# Designing a minibinder for an actinomycete cupin

The target was a cupin type-2 domain-containing protein from Actinomycetes, possibly a single domain of it.

Target sequence: MAGESPVRGVVAHKSLPNRSPAHGCAENSVFPWPEAGLPPFGAMNCCIAAGARSDPDSHNQDEVAFVYRGSGELLTGSERTALRAGDMIFLPRNVEHVFSNTGATEDLAFFSVWWPRIEPPNLP

Starting binder: MKSSSSSSSSSAILNLLKSIPKEDFGMDAESFTKMGDAMATDASQWTKEDKKLVKNFFVALGKYLFGEDFDEEDVVKFLFFDN

Predicted complex (target, then binder):
């Protein structure tokens, strides 16, 4: 009983990355239906509480993120890039990144789009 | 060797991000924020205006990324809640 959420072995587990709120990031998948090539990109809304940060993430998909509320920093390698509402960030595939909300009170809210929708294997 | 890869690679990345113009999506800042807020919720909760904003944005983005032959139905099918 304890520790087990209801099992919903359907769409939520199929084709989209899931990042739990325990990673400082509240996530909503924008295109939750099956991966059958529709659309050819994935998208997710993310909200990071004040003082929190996302887990490090890296994937074999290019990604663009659109910040629409708040401010913070994007950490890529040794670089820190300021983020503010209105910013668009292109993340080339396989670049490890962390979204960090260094503020005291406001959420850092953005949505990301990545392509292709299903992460392909890295080519040798 | 590419001299641009040393210091300007960070600048080139940032310039690329800022060169995807929000204006090409037909949205002012308020509409962009409204669309972002809507996408924080399940699509069944979106207003007709929310669906229109999301559709128009992703169709425009799809055409930018994949060319004018991008199949708009791939986005519209998700947002059939126009009714």
């Amino acid at each position: 009983m304890a520790g087990e959420s209801p099992v919903r072995g359907v769409v939520a587990h199929k084709s989209l990355p899931n990042r739990s709120p325990a990673h400082g990031c509240a996530e909503n998948s924008v295109f939750p239906w099956p991966e059958a090539g529709l659309p050819p990109f994935g998208a997710m809304n993310c909200c990071i509480a004040a003082g929190a940060r996302s887990d490090p993430d890296s994937h074999n998909q290019d990604e663009v993120a659109f910040v629409y509320r708040g401010s913070g920093e994007l950490l890529t390698g040794s670089e820190r890039t300021a983020l503010r509402a209105g910013d668009m960030i292109f993340l080339p595939r396989n670049v490890e990144h962390v979204f960090s909300n260094t503020g005291a009170t406001e959420d850092l809210a953005f949505f990301s789009v990545w392509w292709p929708r299903i992460e392909p294997p890295n080519l040798p | 060797m590419k001299s641009s890869s040393s210091s300007s690679s960070s600048s080139a990345i940032l310039n690329l991000l800022k060169s995807i113009p929000k204006e090409d999506f037909g949205m002012d800042a308020e509409s962009f924020t409204k669309m972002g807020d809507a996408m924080a919720t399940d699509a069944s909760q979106w207003t007709k205006e929310d669906k229109k904003l999301v559709k128009n944005f992703f169709v425009a983005l799809g055409k930018y990324l994949f060319g004018e032959d991008f199949d708009e139905e791939d986005v519209v099918k998700f947002l059939f809640f126009d009714n």

Every structure and binding effect here came from a prediction model, so each is a presumably reasonable estimate rather than a measurement.

## Round 1: Leu17Gln + Ala40Lys + Phe58Tyr

Binder Leu17 lay against target Met88, Ile89 and Phe90. Binder Ala40 grazed target Asn28, Asn45 and Tyr68, while binder Phe58 nestled among target Val30, Phe31, Phe41, Ala43 and Val113.

The variant came out behind the starting design in the prediction and was dropped. The binder shifted, Gln17 only brushed target Met88, Tyr58 lost target Val113, and Lys40 sat near target Arg69. Polar groups on greasy surfaces and neighboring positive charges were plausible costs.

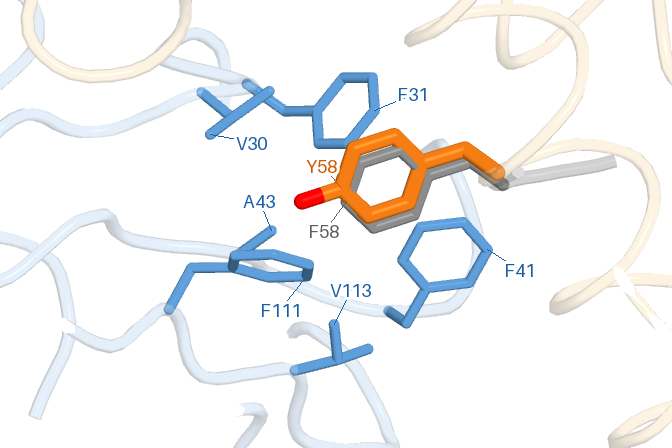
Phe58Tyr among target Val30, Phe31, Phe41 and Val113, with the old side chain gray, the new one orange and target residues blue. In every panel, a dashed line is a polar contact in that particular model; some don't hold up in repeat predictions, and the text doesn't count them.

## Round 2: Phe32Leu + Phe78Ala + Asn83Gln

Binder Phe32, in helix 2, touched target Phe66, Tyr68 and Phe111. Binder Phe78, in helix 4, touched target Pro32, and binder Asn83 had no steady partner.

These edits were predicted to be advantageous, and the variant became the incumbent. In a shifted pose, Leu32 kept target Tyr68 and Phe111, Ala78 met target Phe31 and Pro39, and binder Leu14 reached target Phe90. Removing a bulky ring may have let helix 4 settle against the target's loops, though no edit was tested alone.

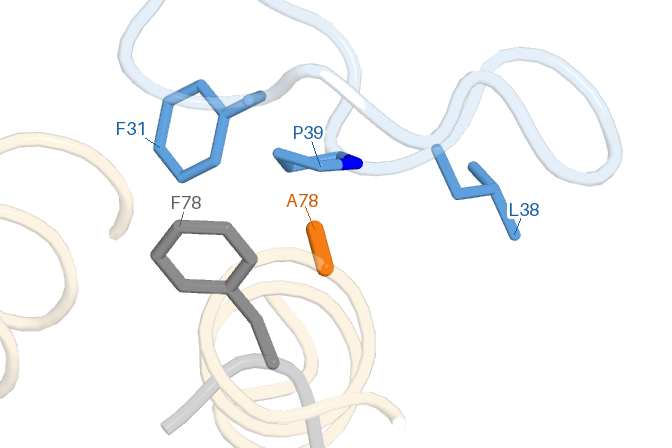
Phe78Ala near target Phe31, Leu38 and Pro39, with the old binder laid onto the new pose.

## Round 3: Ser6Asp + Ala29Leu + Met39Leu + Tyr64Thr

Binder Ser6, Ala29 and Tyr64 made no steady target contact. Binder Met39 touched target Val30 and Phe111 and formed a backbone hydrogen bond with target Asn28.

Predicted to bind more tightly, this design became the incumbent, carrying all four edits forward. Leu29 reached target Tyr68 and Ala85, and Leu39 added target Asn45 to methionine's contacts. Asp6 and Thr64 stayed off the interface, so extra burial along helix 2 was the likeliest explanation.

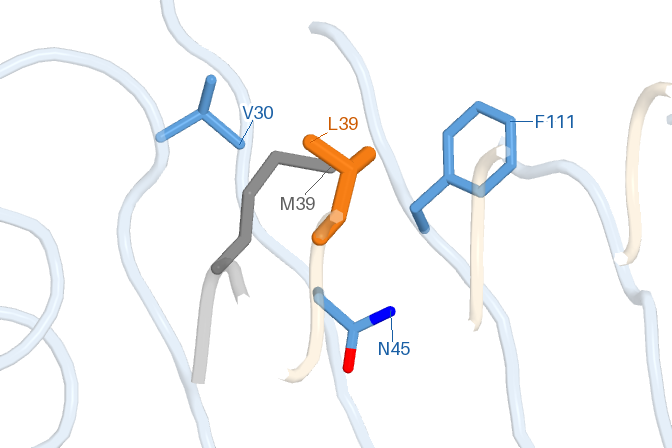
Met39Leu beside target Val30, Asn45 and Phe111.

## Round 4: Leu29Gln + Phe66Leu + Ala78Met

Binder Leu29 rested on target Tyr68 and Ala85, binder Phe66 on target Pro40, Phe41 and Trp115, and binder Ala78 on target Phe31 and Pro39.

The variant fell far behind in the prediction and was discarded. Gln29 made only glancing contacts, Leu66 kept just target Pro40, and Met78 added target Leu38 as the pose moved. Losing nonpolar surface and an aromatic ring probably hurt, and methionine may have crowded helix 4.

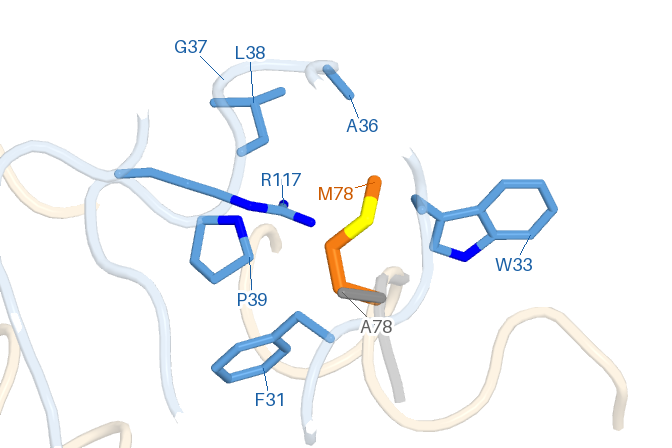
Ala78Met near target Phe31, Trp33, Leu38 and Pro39.

## Round 5: Leu32Phe + Asp42Asn + Phe70Tyr

In the incumbent, binder Leu32 contacted target Phe66 and Phe111. Binder Asp42 had no steady partner, and binder Phe70 lay on target Pro40 and Phe41.

The edits were predicted to be tolerated, without gain, so the incumbent stayed. The pose shifted, with Phe32 touching target Phe66, Tyr68 and Gly86, and Asn42 reaching target Lys14. Tyr70 preserved the ring's contacts. Position 32 apparently accepted either hydrophobic residue, suggesting that leucine had not driven round 2's gain.

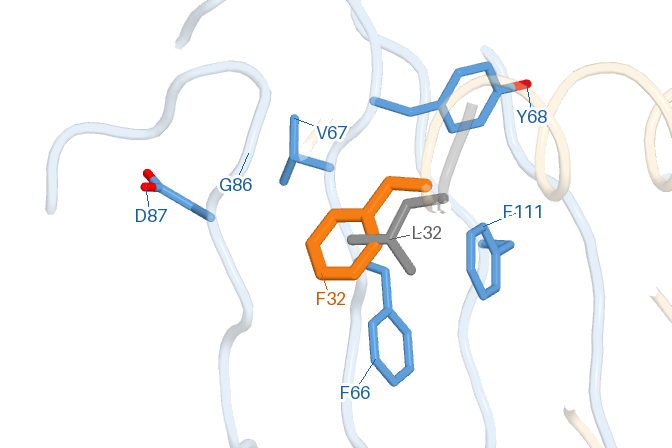
Leu32Phe beside target Phe66, Tyr68, Gly86 and Phe111.

## Round 6: Ser10Phe + Thr33Met + Leu79Trp

Binder Ser10 touched target Phe90, binder Thr33 hydrogen-bonded to the backbone of target Tyr68, and binder Leu79 leaned on target Phe31.

Much weaker binding was predicted, and the incumbent remained. Met33 still touched target Tyr68 but lacked threonine's hydroxyl for the bond. Phe10 met target Phe90, which binder Leu14 lost. These losses may have outweighed a new hydrogen bond from Trp79 to the backbone of target Val30.

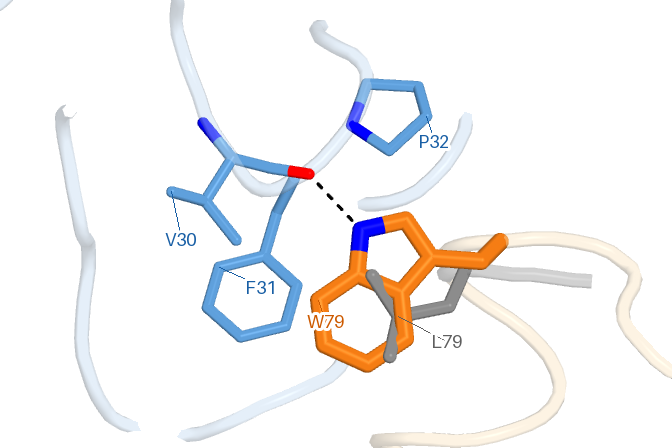
Leu79Trp near target Val30, Phe31 and Pro32.

## Round 7: Leu29Met + Phe58Trp + Leu79Phe + Phe81Val

Binder Leu29 touched target Tyr68 and Ala85, binder Phe58 sat among target Val30, Phe31, Phe41 and Ala43, and binder Leu79 met target Phe31. Binder Phe81 had no steady partner.

The set was predicted to be severely damaging and was dropped. Met29 lost target Tyr68, Trp58 traded target Val30 for Phe111 and Val113, and Phe79 added target Val30. The contacts did not explain so large a decline, although tryptophan may have been too bulky.

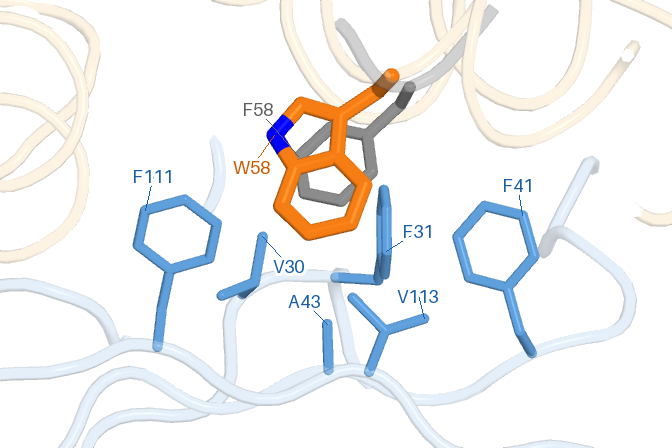
Phe58Trp among target Val30, Phe31, Phe41, Ala43, Phe111 and Val113.

## Round 8: Ala40Leu + Asp42Asn + Leu65Phe

Binder Ala40 made a backbone hydrogen bond with target His13, binder Asp42 lacked steady contacts, and binder Leu65 touched target Trp115.

The prediction left this variant far behind the incumbent, which was kept. Leu40 lost the bond, Phe65 stayed on target Trp115, and the displaced binder's Ser10 and Leu14 left target Phe90. Since Asp42Asn had been tolerated in round 5, extra bulk at position 40 or 65 was the likelier cause.

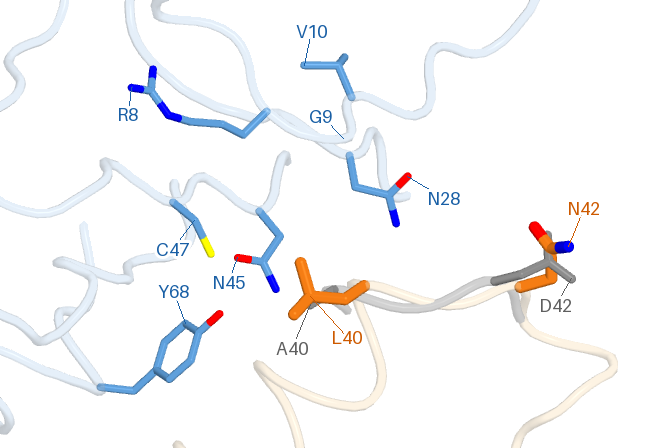
Ala40Leu + Asp42Asn near target Arg8, Val10, Asn28, Asn45 and Tyr68.

## Round 9: Ile13Val + Phe58His + Phe66Arg

Binder Ile13 contacted target Phe90. Binder Phe58 occupied the pocket around target Phe31 and Phe41, and binder Phe66 covered target Pro40, Phe41 and Trp115.

This variant was predicted to bind far more weakly and was rejected. It could not be placed reliably on the target, leaving its contacts unknown. Swapping two nonpolar rings for polar or charged groups plausibly undermined the hydrophobic interface.

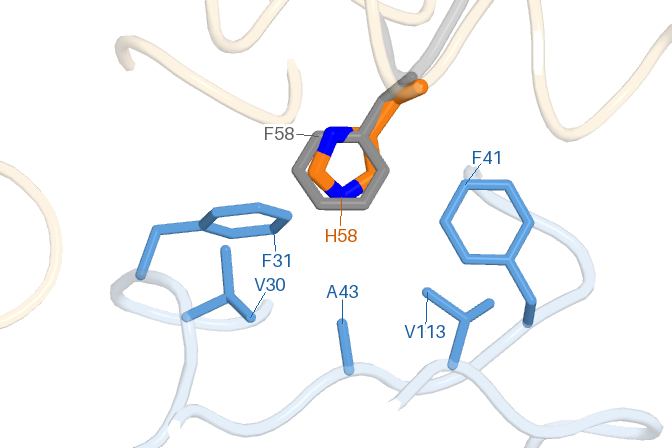
Phe58His with target Val30, Phe31, Phe41, Ala43 and Val113.

## Round 10: Leu17Phe + Phe58Ile + Leu61Ile

Binder Leu17 touched target Val64 and Met88. In helix 3, binder Phe58 met target Val30, Phe31, Phe41 and Ala43, and binder Leu61 met target Phe41 and Val113.

The edits proved strongly damaging in the prediction and were not kept. Phe17 added target Phe66, Ile58 lost target Ala43, and Ile61 retained leucine's partners. The pose shifted, breaking binder Gly36's backbone bond with target Asn45. All three replacements were hydrophobic, so shape probably mattered too.

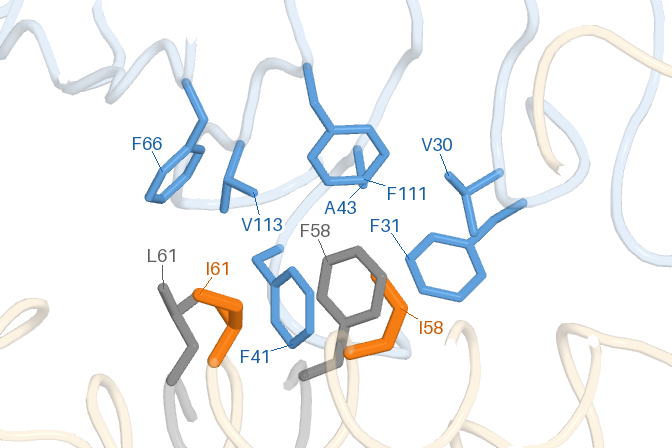
Phe58Ile + Leu61Ile among target Val30, Phe31, Phe41, Ala43 and Val113.

## Round 11: Leu14Ala + Asp42His + Lys77Tyr + Ala78Val

Binder Leu14 lay on target Met88 and Phe90, and binder Ala78 on target Phe31 and Pro39. Binder Asp42 and Lys77 had no steady partners.

The incumbent stayed, as the variant came out far behind in the prediction. The binder moved, and none of the new residues held a steady contact. Alanine was probably too short at position 14, while valine may have fitted poorly at 78.

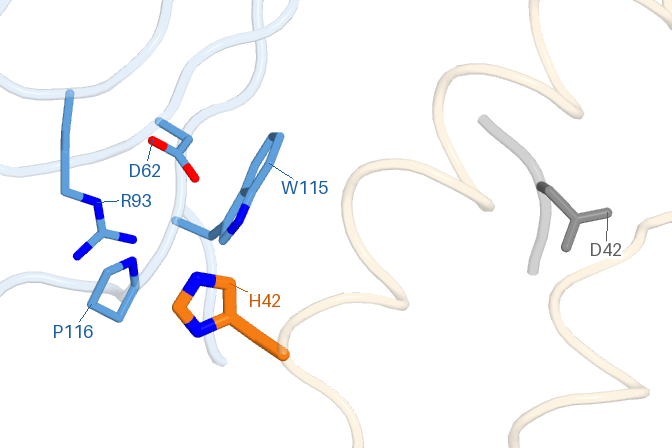
Asp42His with target Asp62, Arg93, Trp115 and Pro116, the old binder laid onto the new pose.

## Round 12: Met35Ile + Leu65Met + Phe66Asp

Binder Met35 touched target Phe111. Binder Leu65 and Phe66 shared target Trp115, with the latter also reaching target Pro40 and Phe41.

Predicted binding weakened sharply, and the edits were discarded. Ile35 kept its partner and Met65 spread onto target Pro40 and Phe41, but Asp66 retained only Pro40. A carboxylate on this nonpolar patch was the chief suspect, despite new hydrogen bonds from binder Ser10 to target Asp62 and Trp115.

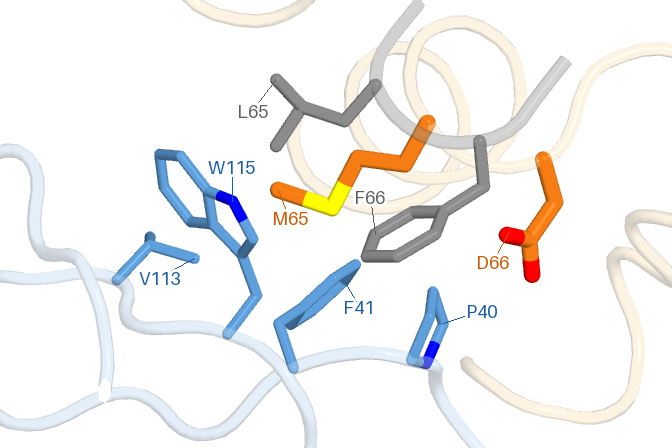
Leu65Met + Phe66Asp beside target Pro40, Phe41, Val113 and Trp115.

## Round 13: Leu17Met + Asp37Asn + Leu65Asp

Binder Leu17 contacted target Val64 and Met88, binder Asp37 formed a salt bridge with target Arg69, and binder Leu65 rested on target Trp115.

The combination was predicted to be highly damaging, leaving the incumbent in place. In a shifted pose, Met17 merely skimmed target Asp87 and Met88, neutral Asn37 lost the salt bridge, and Asp65 had no steady partner. Removing a useful charge and placing another beside an aromatic surface could both have contributed.

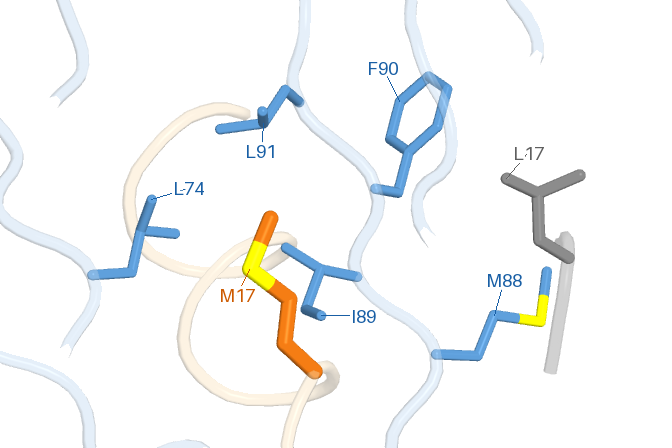
Leu17Met near target Met88, Ile89 and Phe90, with the old binder laid onto the new pose.

## Round 14: Thr41His + Leu65Ile + Asp82Tyr

Binder Thr41 brushed target Asn28, binder Leu65 touched target Trp115, and binder Asp82 had no steady contact.

The variant drew level in the prediction and did not replace the incumbent. His41 and Ile65 kept the same partners, and Tyr82 grazed target Pro32. The two loop positions seemed permissive, and isoleucine apparently supplied enough of leucine's size and greasiness.

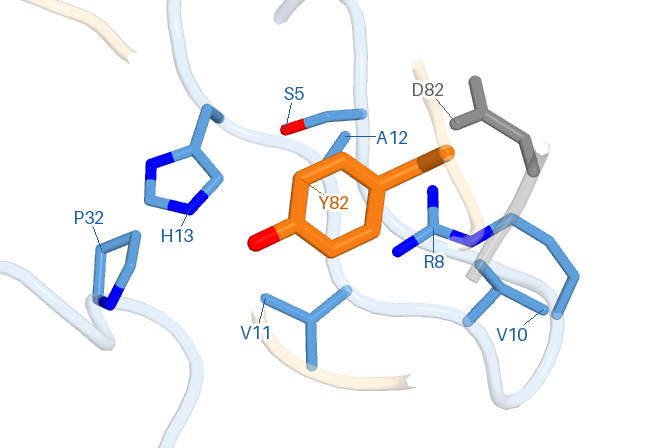
Asp82Tyr near target Arg8, Val10, His13 and Pro32.

## Round 15: Thr41Ser + Phe66Tyr + Asp82Asn

Binder Thr41 lightly touched target Asn28, binder Phe66 lay across target Pro40, Phe41 and Trp115, and binder Asp82 lacked a steady partner.

Predicted binding was about unchanged, so the incumbent stood. Ser41 remained peripheral and Asn82 met target Pro32. Tyr66 lost target Phe41 and Trp115 but hydrogen-bonded to the backbone of target Pro40. That bond and the retained ring may explain why tyrosine was tolerated where leucine, arginine and aspartate had accompanied large declines.

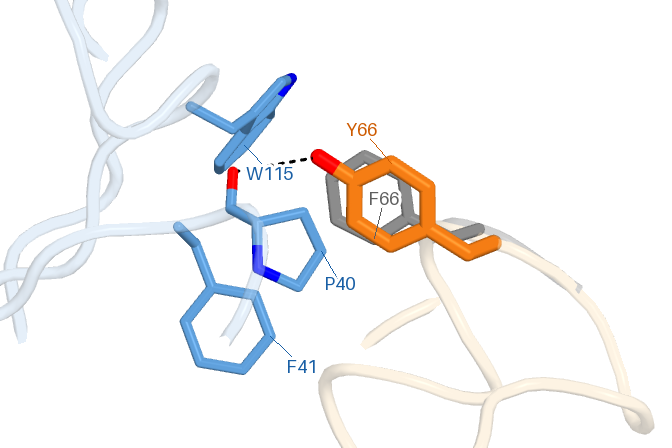
Phe66Tyr beside target Pro40, Phe41 and Trp115.

## Round 16: Ser10Arg + Asp42Ile + Lys77Asp

Binder Ser10 sat against target Phe90, while binder Asp42 and Lys77 made no steady target contact.

The variant was predicted to bind far more weakly and was set aside. No trustworthy binding arrangement emerged, so contacts could not explain the result. Like phenylalanine in round 6, arginine may have been too large for position 10.

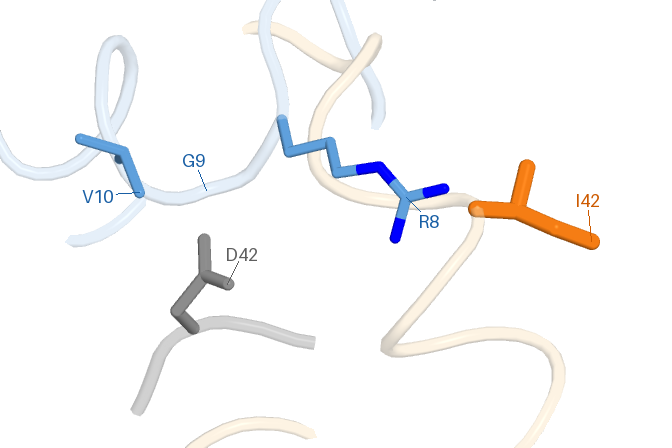
Asp42Ile near target Arg8, Gly9 and Val10, with the variant laid onto the earlier design's pose.

## The final design and what the target wants

The best design came from round 3 and carried Ser6Asp + Ala29Leu + Phe32Leu + Met39Leu + Tyr64Thr + Phe78Ala + Asn83Gln. It came out far ahead of the start in the prediction, with a confidently modelled interface.

Final binder: MKSSSDSSSSSAILNLLKSIPKEDFGMDLESLTKMGDALATDASQWTKEDKKLVKNFFVALGKTLFGEDFDEEDVVKALFFDQ

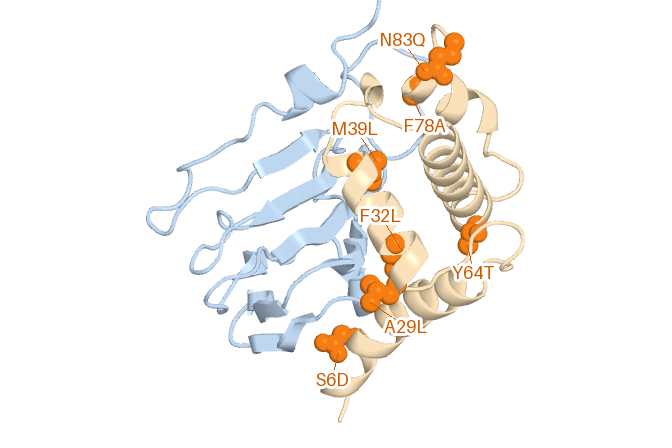
The whole final complex, with the target pale blue, the binder pale orange and side chains that differ from the start as orange spheres.

Because edits came in groups, preferences at single positions remain inferences. The predictions favored a broad, closely fitted hydrophobic face. Binder Ile13, Leu14 and Leu17 covered the target's Val64, Met88 and Phe90. Along helix 2, leucines suited binder positions 29 and 39, and leucine or phenylalanine suited 32, near target Tyr68 and Phe111. Binder Phe57, Phe58 and Leu61 filled the surface around target Phe31, Phe41, Phe111 and Val113, and every variant replacing Phe58 fell behind. Near target Pro40 and Trp115, the predictions favored leucine or isoleucine at binder position 65 and phenylalanine or tyrosine at 66 and 70.

They also favored keeping binder Thr33's hydrogen bond to target Tyr68, binder Asp37's salt bridge with target Arg69, and small residues at binder positions 10, 40 and 78. Binder positions 41 and 82 allowed variety. The things to avoid, by these predictions, were charges on the hydrophobic face, larger side chains at the small positions or binder position 79, and the loss of helix 2's polar contacts.